Engineer: The target is formamidopyrimidine-DNA glycosylase from Alphaproteobacteria.

Target sequence: MPELPEVETVTTGLNFAIKNLIVKKVHVNRYDLRIKVSNEITSVLNNLKVIAVKRRAKFGIIHFENEYSVVFHLGMSGRIVIDRETFTPLQKHDHIAIELCKKNNKNYKLRFSFRDPRRFGFFNIYKTHSINYNNLFKALGPEPLADNFSIDNLFNKITKSHSNIKSLLLNQNIISGLGNIYVCEALFLAGISPRTKGYSLSLKQIESLYYKIKAVLLKAIKEGGTSIQDHKKVSGEIGYFQNYLSVYNREKEKCYNNCKEQIIRFKQNGRSTYYCPKCQK

Starting minibinder: MNLNKEMTEEDEIDFGIKLFKTIERLKDSKDVEDQLERSRAWLILKFALNVLTKEEAEKLVKKVGKKSSGKGEKYLKELKEFLKRILKR

The two are predicted to dock like this:
Amino acid sequence: MPELPEVETVTTGLNFAIKNLIVKKVHVNRYDLRIKVSNEITSVLNNLKVIAVKRRAKFGIIHFENEYSVVFHLGMSGRIVIDRETFTPLQKHDHIAIELCKKNNKNYKLRFSFRDPRRFGFFNIYKTHSINYNNLFKALGPEPLADNFSIDNLFNKITKSHSNIKSLLLNQNIISGLGNIYVCEALFLAGISPRTKGYSLSLKQIESLYYKIKAVLLKAIKEGGTSIQDHKKVSGEIGYFQNYLSVYNREKEKCYNNCKEQIIRFKQNGRSTYYCPKCQK
Amino acid sequence: MNLNKEMTEEDEIDFGIKLFKTIERLKDSKDVEDQLERSRAWLILKFALNVLTKEEAEKLVKKVGKKSSGKGEKYLKELKEFLKRILKR
């Protein structure tokens, strides 16, 4: 379940690997992903240089020469797999793969693939800044790790709502990039119950939540995100934030704050919520 | 932070040292963009170690430690623990 830290890990690793390389070949094994892949992707990218790989919310963006970009979303199961020099055979769920080389060394070869067994993600080409490109990001709230994410903005959006705080933080129009893991973790660190209604939160609670969101995301990025499998090392699988989870997936385990309580799991709007009922009021 | 150009072993070591200096320089900043840059520097350093051979990765960690001030030793410990994890894969 890639959230902001996992996508940041993927895009940072991909940028490190492919920036300034030249596309030599695009393989499309399956066009009918969640968003149909444009047929022109195999010709348009040929011989273009990769300018940069960036992230917006849970989207990865590969900027190429000539104002083209690939935008991808990992969905639930999507990964970027990188092979250098000698390529392993593409697997069944490697839907798109791109081979690249250095301009001055055609024997230097790198391939990355978009592997997505459940096909909830997408991977497609856009003319950068086109109407279709801009519409991907149109309704997204602020980046939690950017200067335009402010305590005042968060306070105003949250305290006018009768929805519970967990649902508000999961709303990508209010704040972008959070999912179930990092909302549960941030609420624990802020001492806020996931059941608390937005209108009842004080400015001090919102200020605490603002800083704890930033802190948990920065720590997760430093640790390479939350990883659930060890065998995907080629894609930059280096995530160890699972060793720092305070509540997520820890139901019936002892709270780390030296209270007497166990972590509670309950269903909230169709998703599992994890919290400590003593520490989070 | 661009390693896709043709690089020698010394170039990779120098890039690693630059990342380590960024991590140290930004350790106490309250600016969110600096904090993100610091987290990215850690992440890139771990990617560099992950794509190197065992011998190259060990040499990078040794060179970073040799050129570090005494304050760098705890960061070097963290890098060594990360290296142990990737070598068990």

Analyst: All structures and binding outcomes here are computed, not measured, with each design judged by a model's score for its interface.

Engineer: The first step is R40->M, in the binder's second helix. The arginine forms a salt bridge with target E8.

Analyst: Predicted binding is much weaker, and the model finds no reliable placement for the binder. Methionine is long but uncharged, so losing the salt bridge is the likely cause.

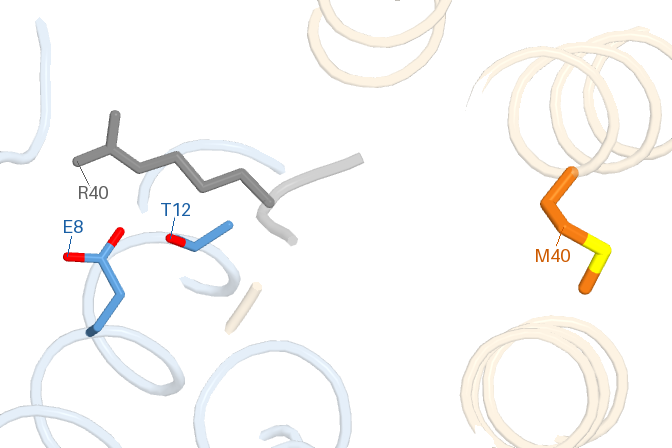
R40->M near target E8 and T12, with the old side chain gray, the new one orange and target residues blue. Only one of the repeated predictions is pictured each time, with dashes for its possible hydrogen bonds; some don't hold up in repeat predictions, and the text doesn't count them.

Engineer: What about E6->K, L36->V and L43->F together? Loop residue E6 grazes target K102. On helix 2, L36 rests against target L145 and L218, and L43 against T9, T12 and I221.

Analyst: That design is inferior by the score. The binder shifts, V36 keeps only target L145, and F43 trades I221 for G224. Binder K46 also loses its hydrogen bond to the target's K222 backbone. The resized side chains may fit poorly, but no single mutation can be blamed.

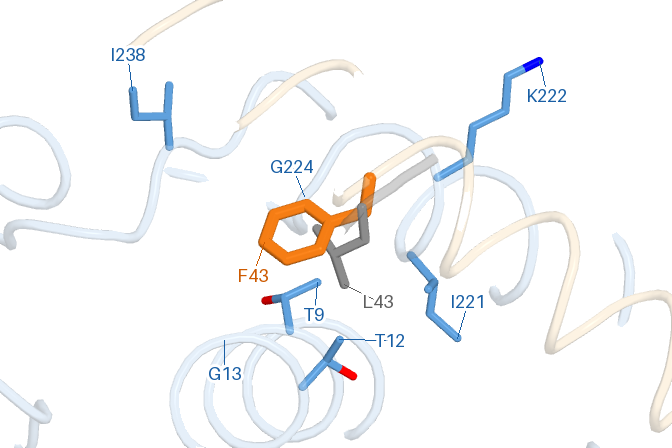
L43->F among target T9, T12, I221 and G224.

Engineer: Next is V32->W, also on helix 2, where valine contacts target L145 and K214.

Analyst: Computed binding is essentially unchanged, so the parent stays. W32 reaches target Y211, K214 and L218 and makes a backbone hydrogen bond with D147. However, binder L36 exchanges target L145 and L218 for E8, so gains and losses may cancel.

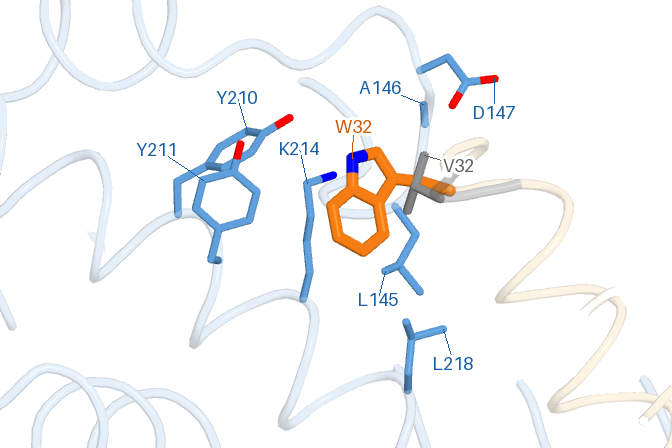
V32->W beside target L145, D147, Y211, K214 and L218.

Engineer: How do N4->E, E33->R and R89->W fare? Loop residue N4 brushes target K102, E33 on helix 2 sits near the like-charged target D147, and terminal R89 has no lasting contact.

Analyst: The modelled interaction gets weaker. E4 and R33 make only glancing contacts, W89 makes no steady one, and binder F82 loses target I238. Removing an apparent repulsion brings no net gain in this combination.

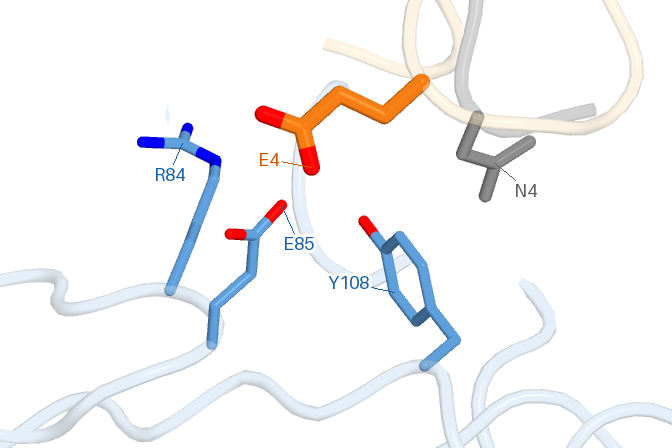
N4->E near target R84, E85 and Y108.

Engineer: And F47->I? This helix 2 phenylalanine lies across target T9, T12, G13, F16 and I238.

Analyst: Predicted binding is stronger, and this becomes the parent. I47 keeps just target T12 and I238, and binder F82 loses I238. Those losses don't explain the gain, though a smaller hydrophobic side chain may let the helix sit more comfortably.

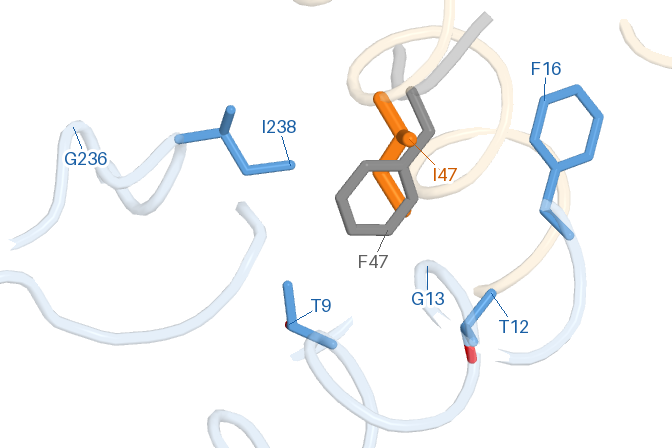
F47->I with target T9, T12, G13, F16 and I238.

Engineer: Now Q35->F, replacing a helix 2 glutamine that leans on target L218.

Analyst: Computed binding goes down sharply, with no dependable docking. A ring beside leucine sounds compatible, but it may be too bulky or rigid here.

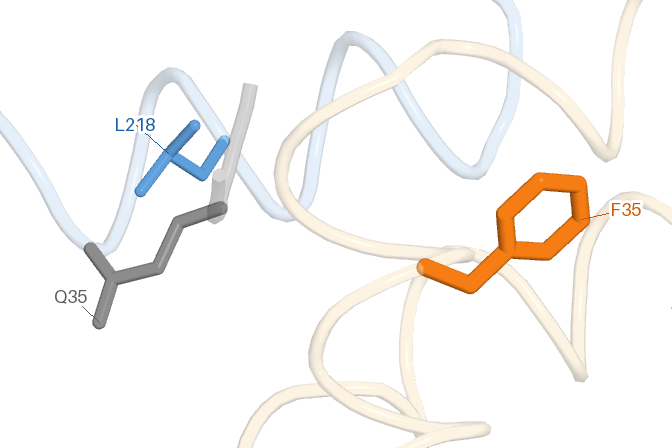
Q35->F next to target L218.

Engineer: Take E33->R, S39->D and R89->S. E33 touches target D147. S39, midway along helix 2, hydrogen-bonds to the target's L218 backbone and contacts L218, I221 and K222. In this parent, R89 hydrogen-bonds to target Y240 and the E237 backbone.

Analyst: The result is far inferior by the score. R33 gains a salt bridge with target D147, but D39 retains only K222, S89 loses its hold, and binder K46 loses its salt bridge with target E223. A carboxylate beside hydrophobic residues is one plausible cost among several.

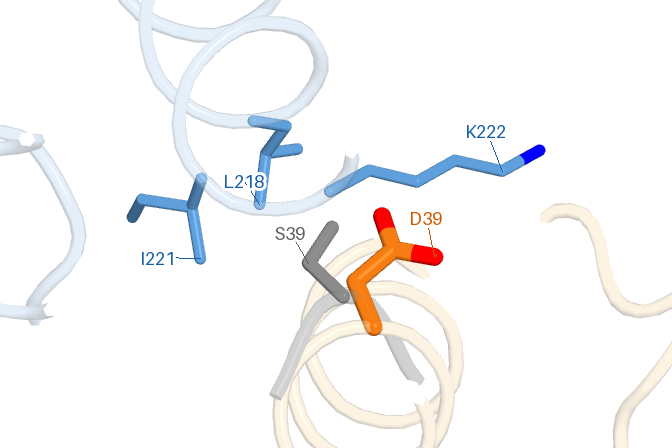
S39->D facing target L218, I221 and K222.

Engineer: What happens with L36->I, F82->E and I86->L? L36 contacts target L145 and L218. F82, on helix 4, rests on target Y240, which loop residue I86 only skims.

Analyst: The modelled interaction gets far weaker, leaving no trustworthy arrangement. Swapping an aromatic partner of target Y240 for a charge could hurt, as could altered branching at 36.

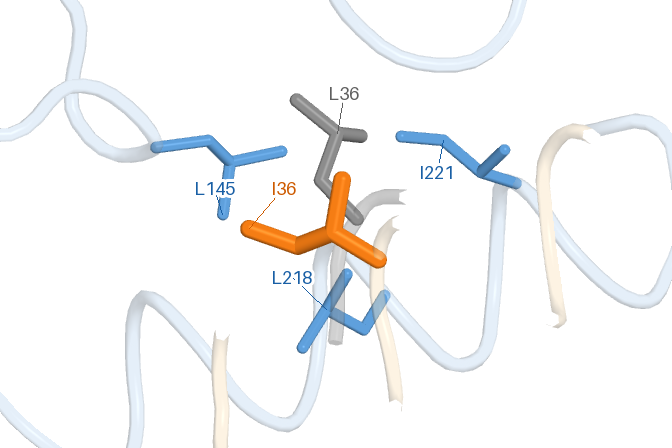
L36->I near target L145, L218 and I221.

Engineer: Then R40->K. The arginine pairs with target E8 and also lies near the positive target R55.

Analyst: Predicted binding holds about level, and the parent keeps arginine. K40 preserves the salt bridge with target E8. Set beside the methionine result, this suggests that positive charge is what the position needs.

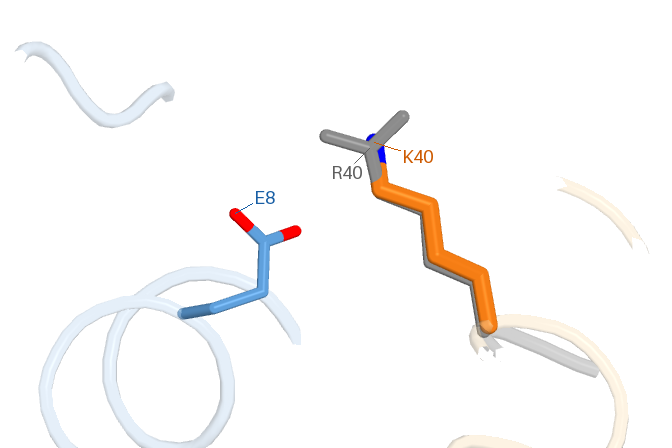
R40->K with target E8.

Engineer: How about Q35->M, L43->K and I44->L, all on helix 2? Q35 touches target L218, L43 touches T9 and T12, and I44 touches T12.

Analyst: Computed binding goes down steeply, and the binder's position becomes uncertain. Burying a lysine where leucine meets the target helix is a likely penalty, although the other mutations may contribute.

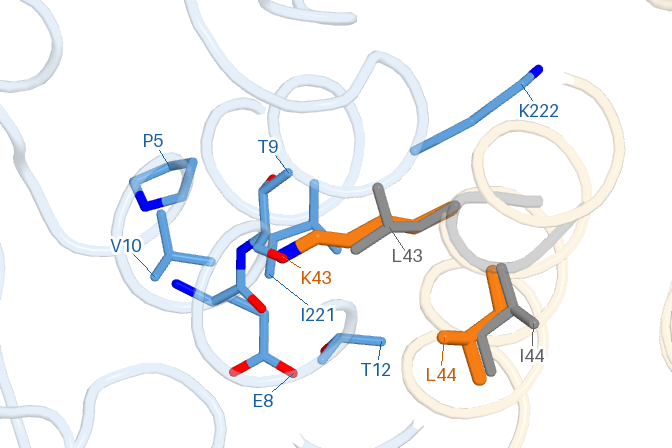
L43->K and I44->L near target E8, T9, T12 and I221.

Engineer: Next come L36->K, I44->V and N50->F. Along helix 2, L36 meets target L145 and L218, I44 meets T12, and N50 meets I238.

Analyst: By the score this is greatly inferior, with no convincing complex. Lysine probably suits the two target leucines poorly, but its effect can't be separated from the size changes at 44 and 50.

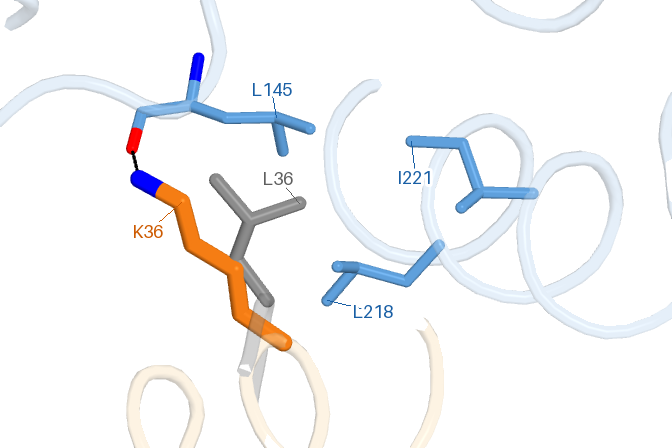
L36->K beside target L145, L218 and I221.

Engineer: Consider N4->D, E33->P and R38->L. Neither N4 nor helix 2 residue R38 has a steady contact, while E33 lies against target D147.

Analyst: Predicted binding is weaker. P33 and L38 only graze the target, and the binder moves. Its Y75 gains a hydrogen bond to target K222, but its S39 loses the one to L218, and its K46 loses the E223 salt bridge. Proline may disturb the start of the helix.

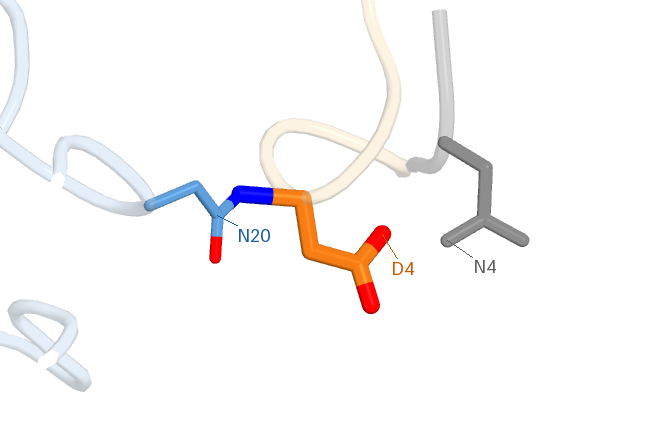
N4->D near target N20.

Engineer: What of S39->V, E81->K and I86->R? S39 hydrogen-bonds to the target's L218 backbone amid L218, I221 and K222. E81 on helix 4 has no regular partner, and I86 brushes target Y240.

Analyst: The modelled interaction gets stronger, and all three mutations carry forward. V39 nestles against target I221 and K222, while K81 and R86 make no lasting contact. Binder E33 gains target A146 and a hydrogen bond to the D147 backbone, though a few contacts elsewhere go. Valine plausibly suits this largely nonpolar spot, but its contribution isn't isolated.

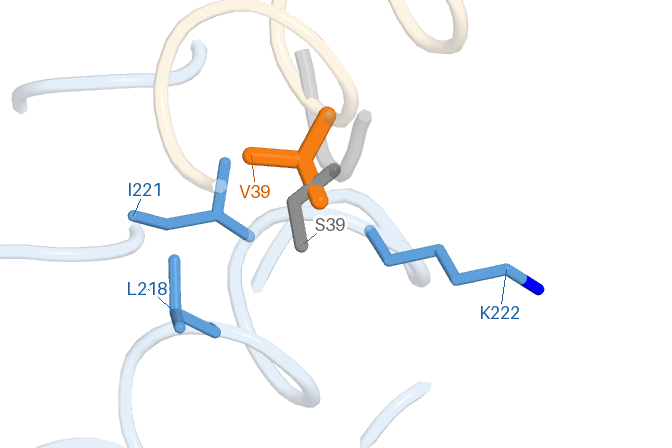
S39->V against target L218, I221 and K222.

Engineer: On that parent, the next step is L36->F, I44->E and A48->F. L36 now touches target E8 and L145, I44 touches T12 and F16, and A48, further along helix 2, has no steady partner.

Analyst: Computed binding goes down a long way, and no clear binding mode emerges. Glutamate against target F16 seems unfavorable, and the two added rings may cause crowding.

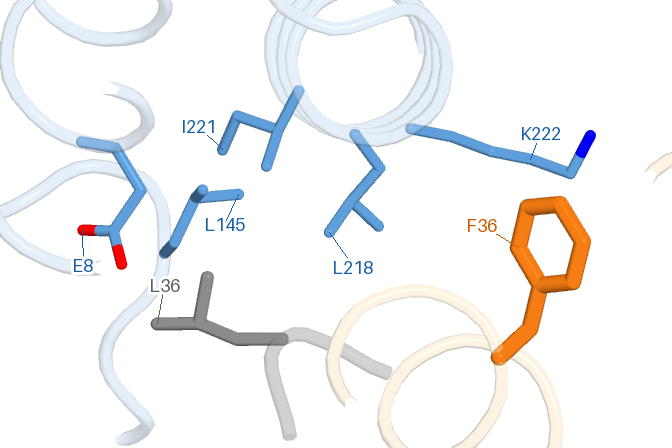
L36->F near target E8, L145, L218 and I221.

Engineer: And Q35->I, L36->R and E78->A? Q35 contacts target L218, and L36 contacts E8 and L145. E78, on helix 4, forms a salt bridge with target K222, close to the like-charged E223.

Analyst: Predicted binding is far weaker, again without a credible placement. The mutations put charge into a hydrophobic contact and remove a salt-bridge partner, and either could matter.

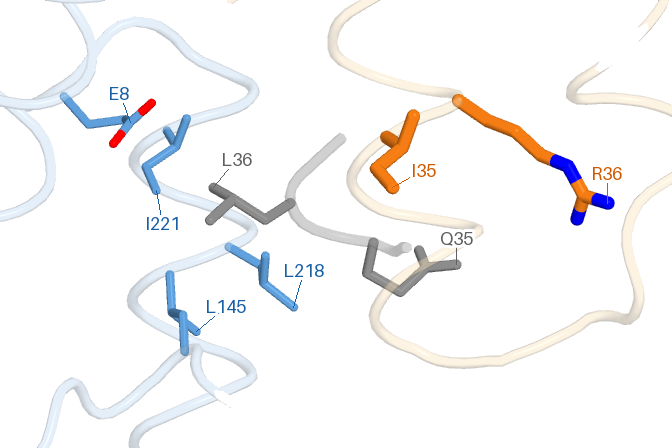
L36->R and Q35->I near target E8, L145, L218 and I221.

Engineer: How about D31->E, E33->D and N50->G? Loop residue D31 sits near target D147. E33 touches target A146 and D147 and hydrogen-bonds to the latter's backbone. N50 lightly contacts target I238.

Analyst: The modelled interaction gets much weaker, and the docking is unresolved. Although the charges are conserved, a shorter residue 33 may miss its hydrogen bond, and glycine may loosen helix 2.

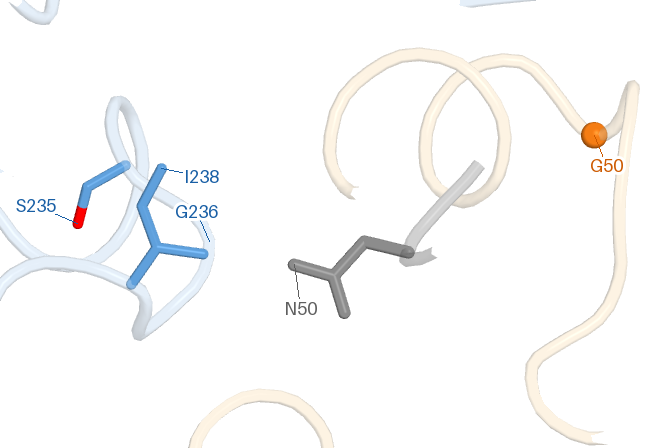
N50->G near target S235, G236 and I238.

Engineer: Now E12->W, on helix 1, where the glutamate has no consistent target contact.

Analyst: This is superior by the score and is kept. W12 has no steady contact either, but the binder shifts. Its N4 gains target Y108, V39 gains L218, and K46 recovers the E223 salt bridge, while L36, R40 and L43 each shed a contact. The benefit is presumably indirect.

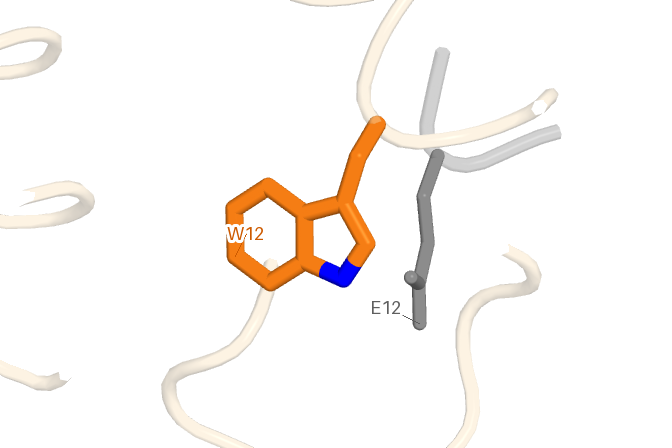
E12->W, with no target residue close enough to draw.

Engineer: Which design is best overall?

Analyst: The one combining E12->W, S39->V, F47->I, E81->K and I86->R. It is far superior to the start by the score, and its interface is predicted with confidence.

Final sequence: MNLNKEMTEEDWIDFGIKLFKTIERLKDSKDVEDQLERVRAWLILKIALNVLTKEEAEKLVKKVGKKSSGKGEKYLKELKKFLKRRLKR

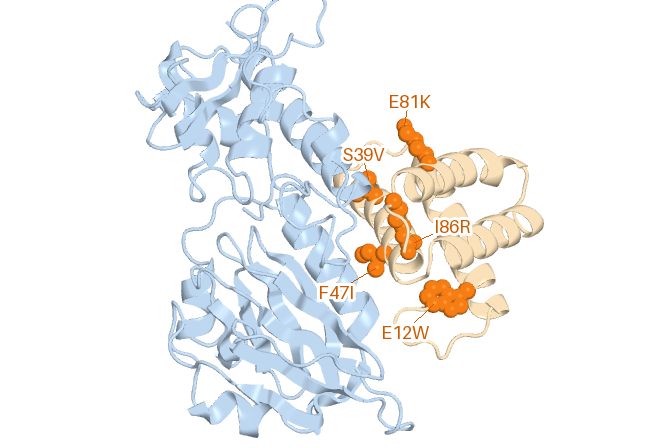
The whole final complex, target pale blue and binder pale orange, with side chains that differ from the start as orange spheres.

Engineer: So what does this target want from a binder?

Analyst: The predictions favor helix 2 presenting moderately sized hydrophobic side chains: L36 against target L145, V39 against L218, I221 and K222, and L43, I44 and I47 over T9, T12, G13, F16 and I238. Position 40 needs arginine or lysine for target E8, while 32 accepts valine or tryptophan.

Around that core, the best model pairs binder E78 with target K222, and binder K46 and R85 with target E223. Binder F82 covers target I238 and Y240, and binder E33 hydrogen-bonds to the target's D147 backbone despite their like charges.

The clearest things to avoid are methionine at 40 and phenylalanine at 35. The predictions also disfavor charges at 36, 39, 43, 44 and 82, and proline or glycine in helix 2, though that evidence comes only from combined mutations.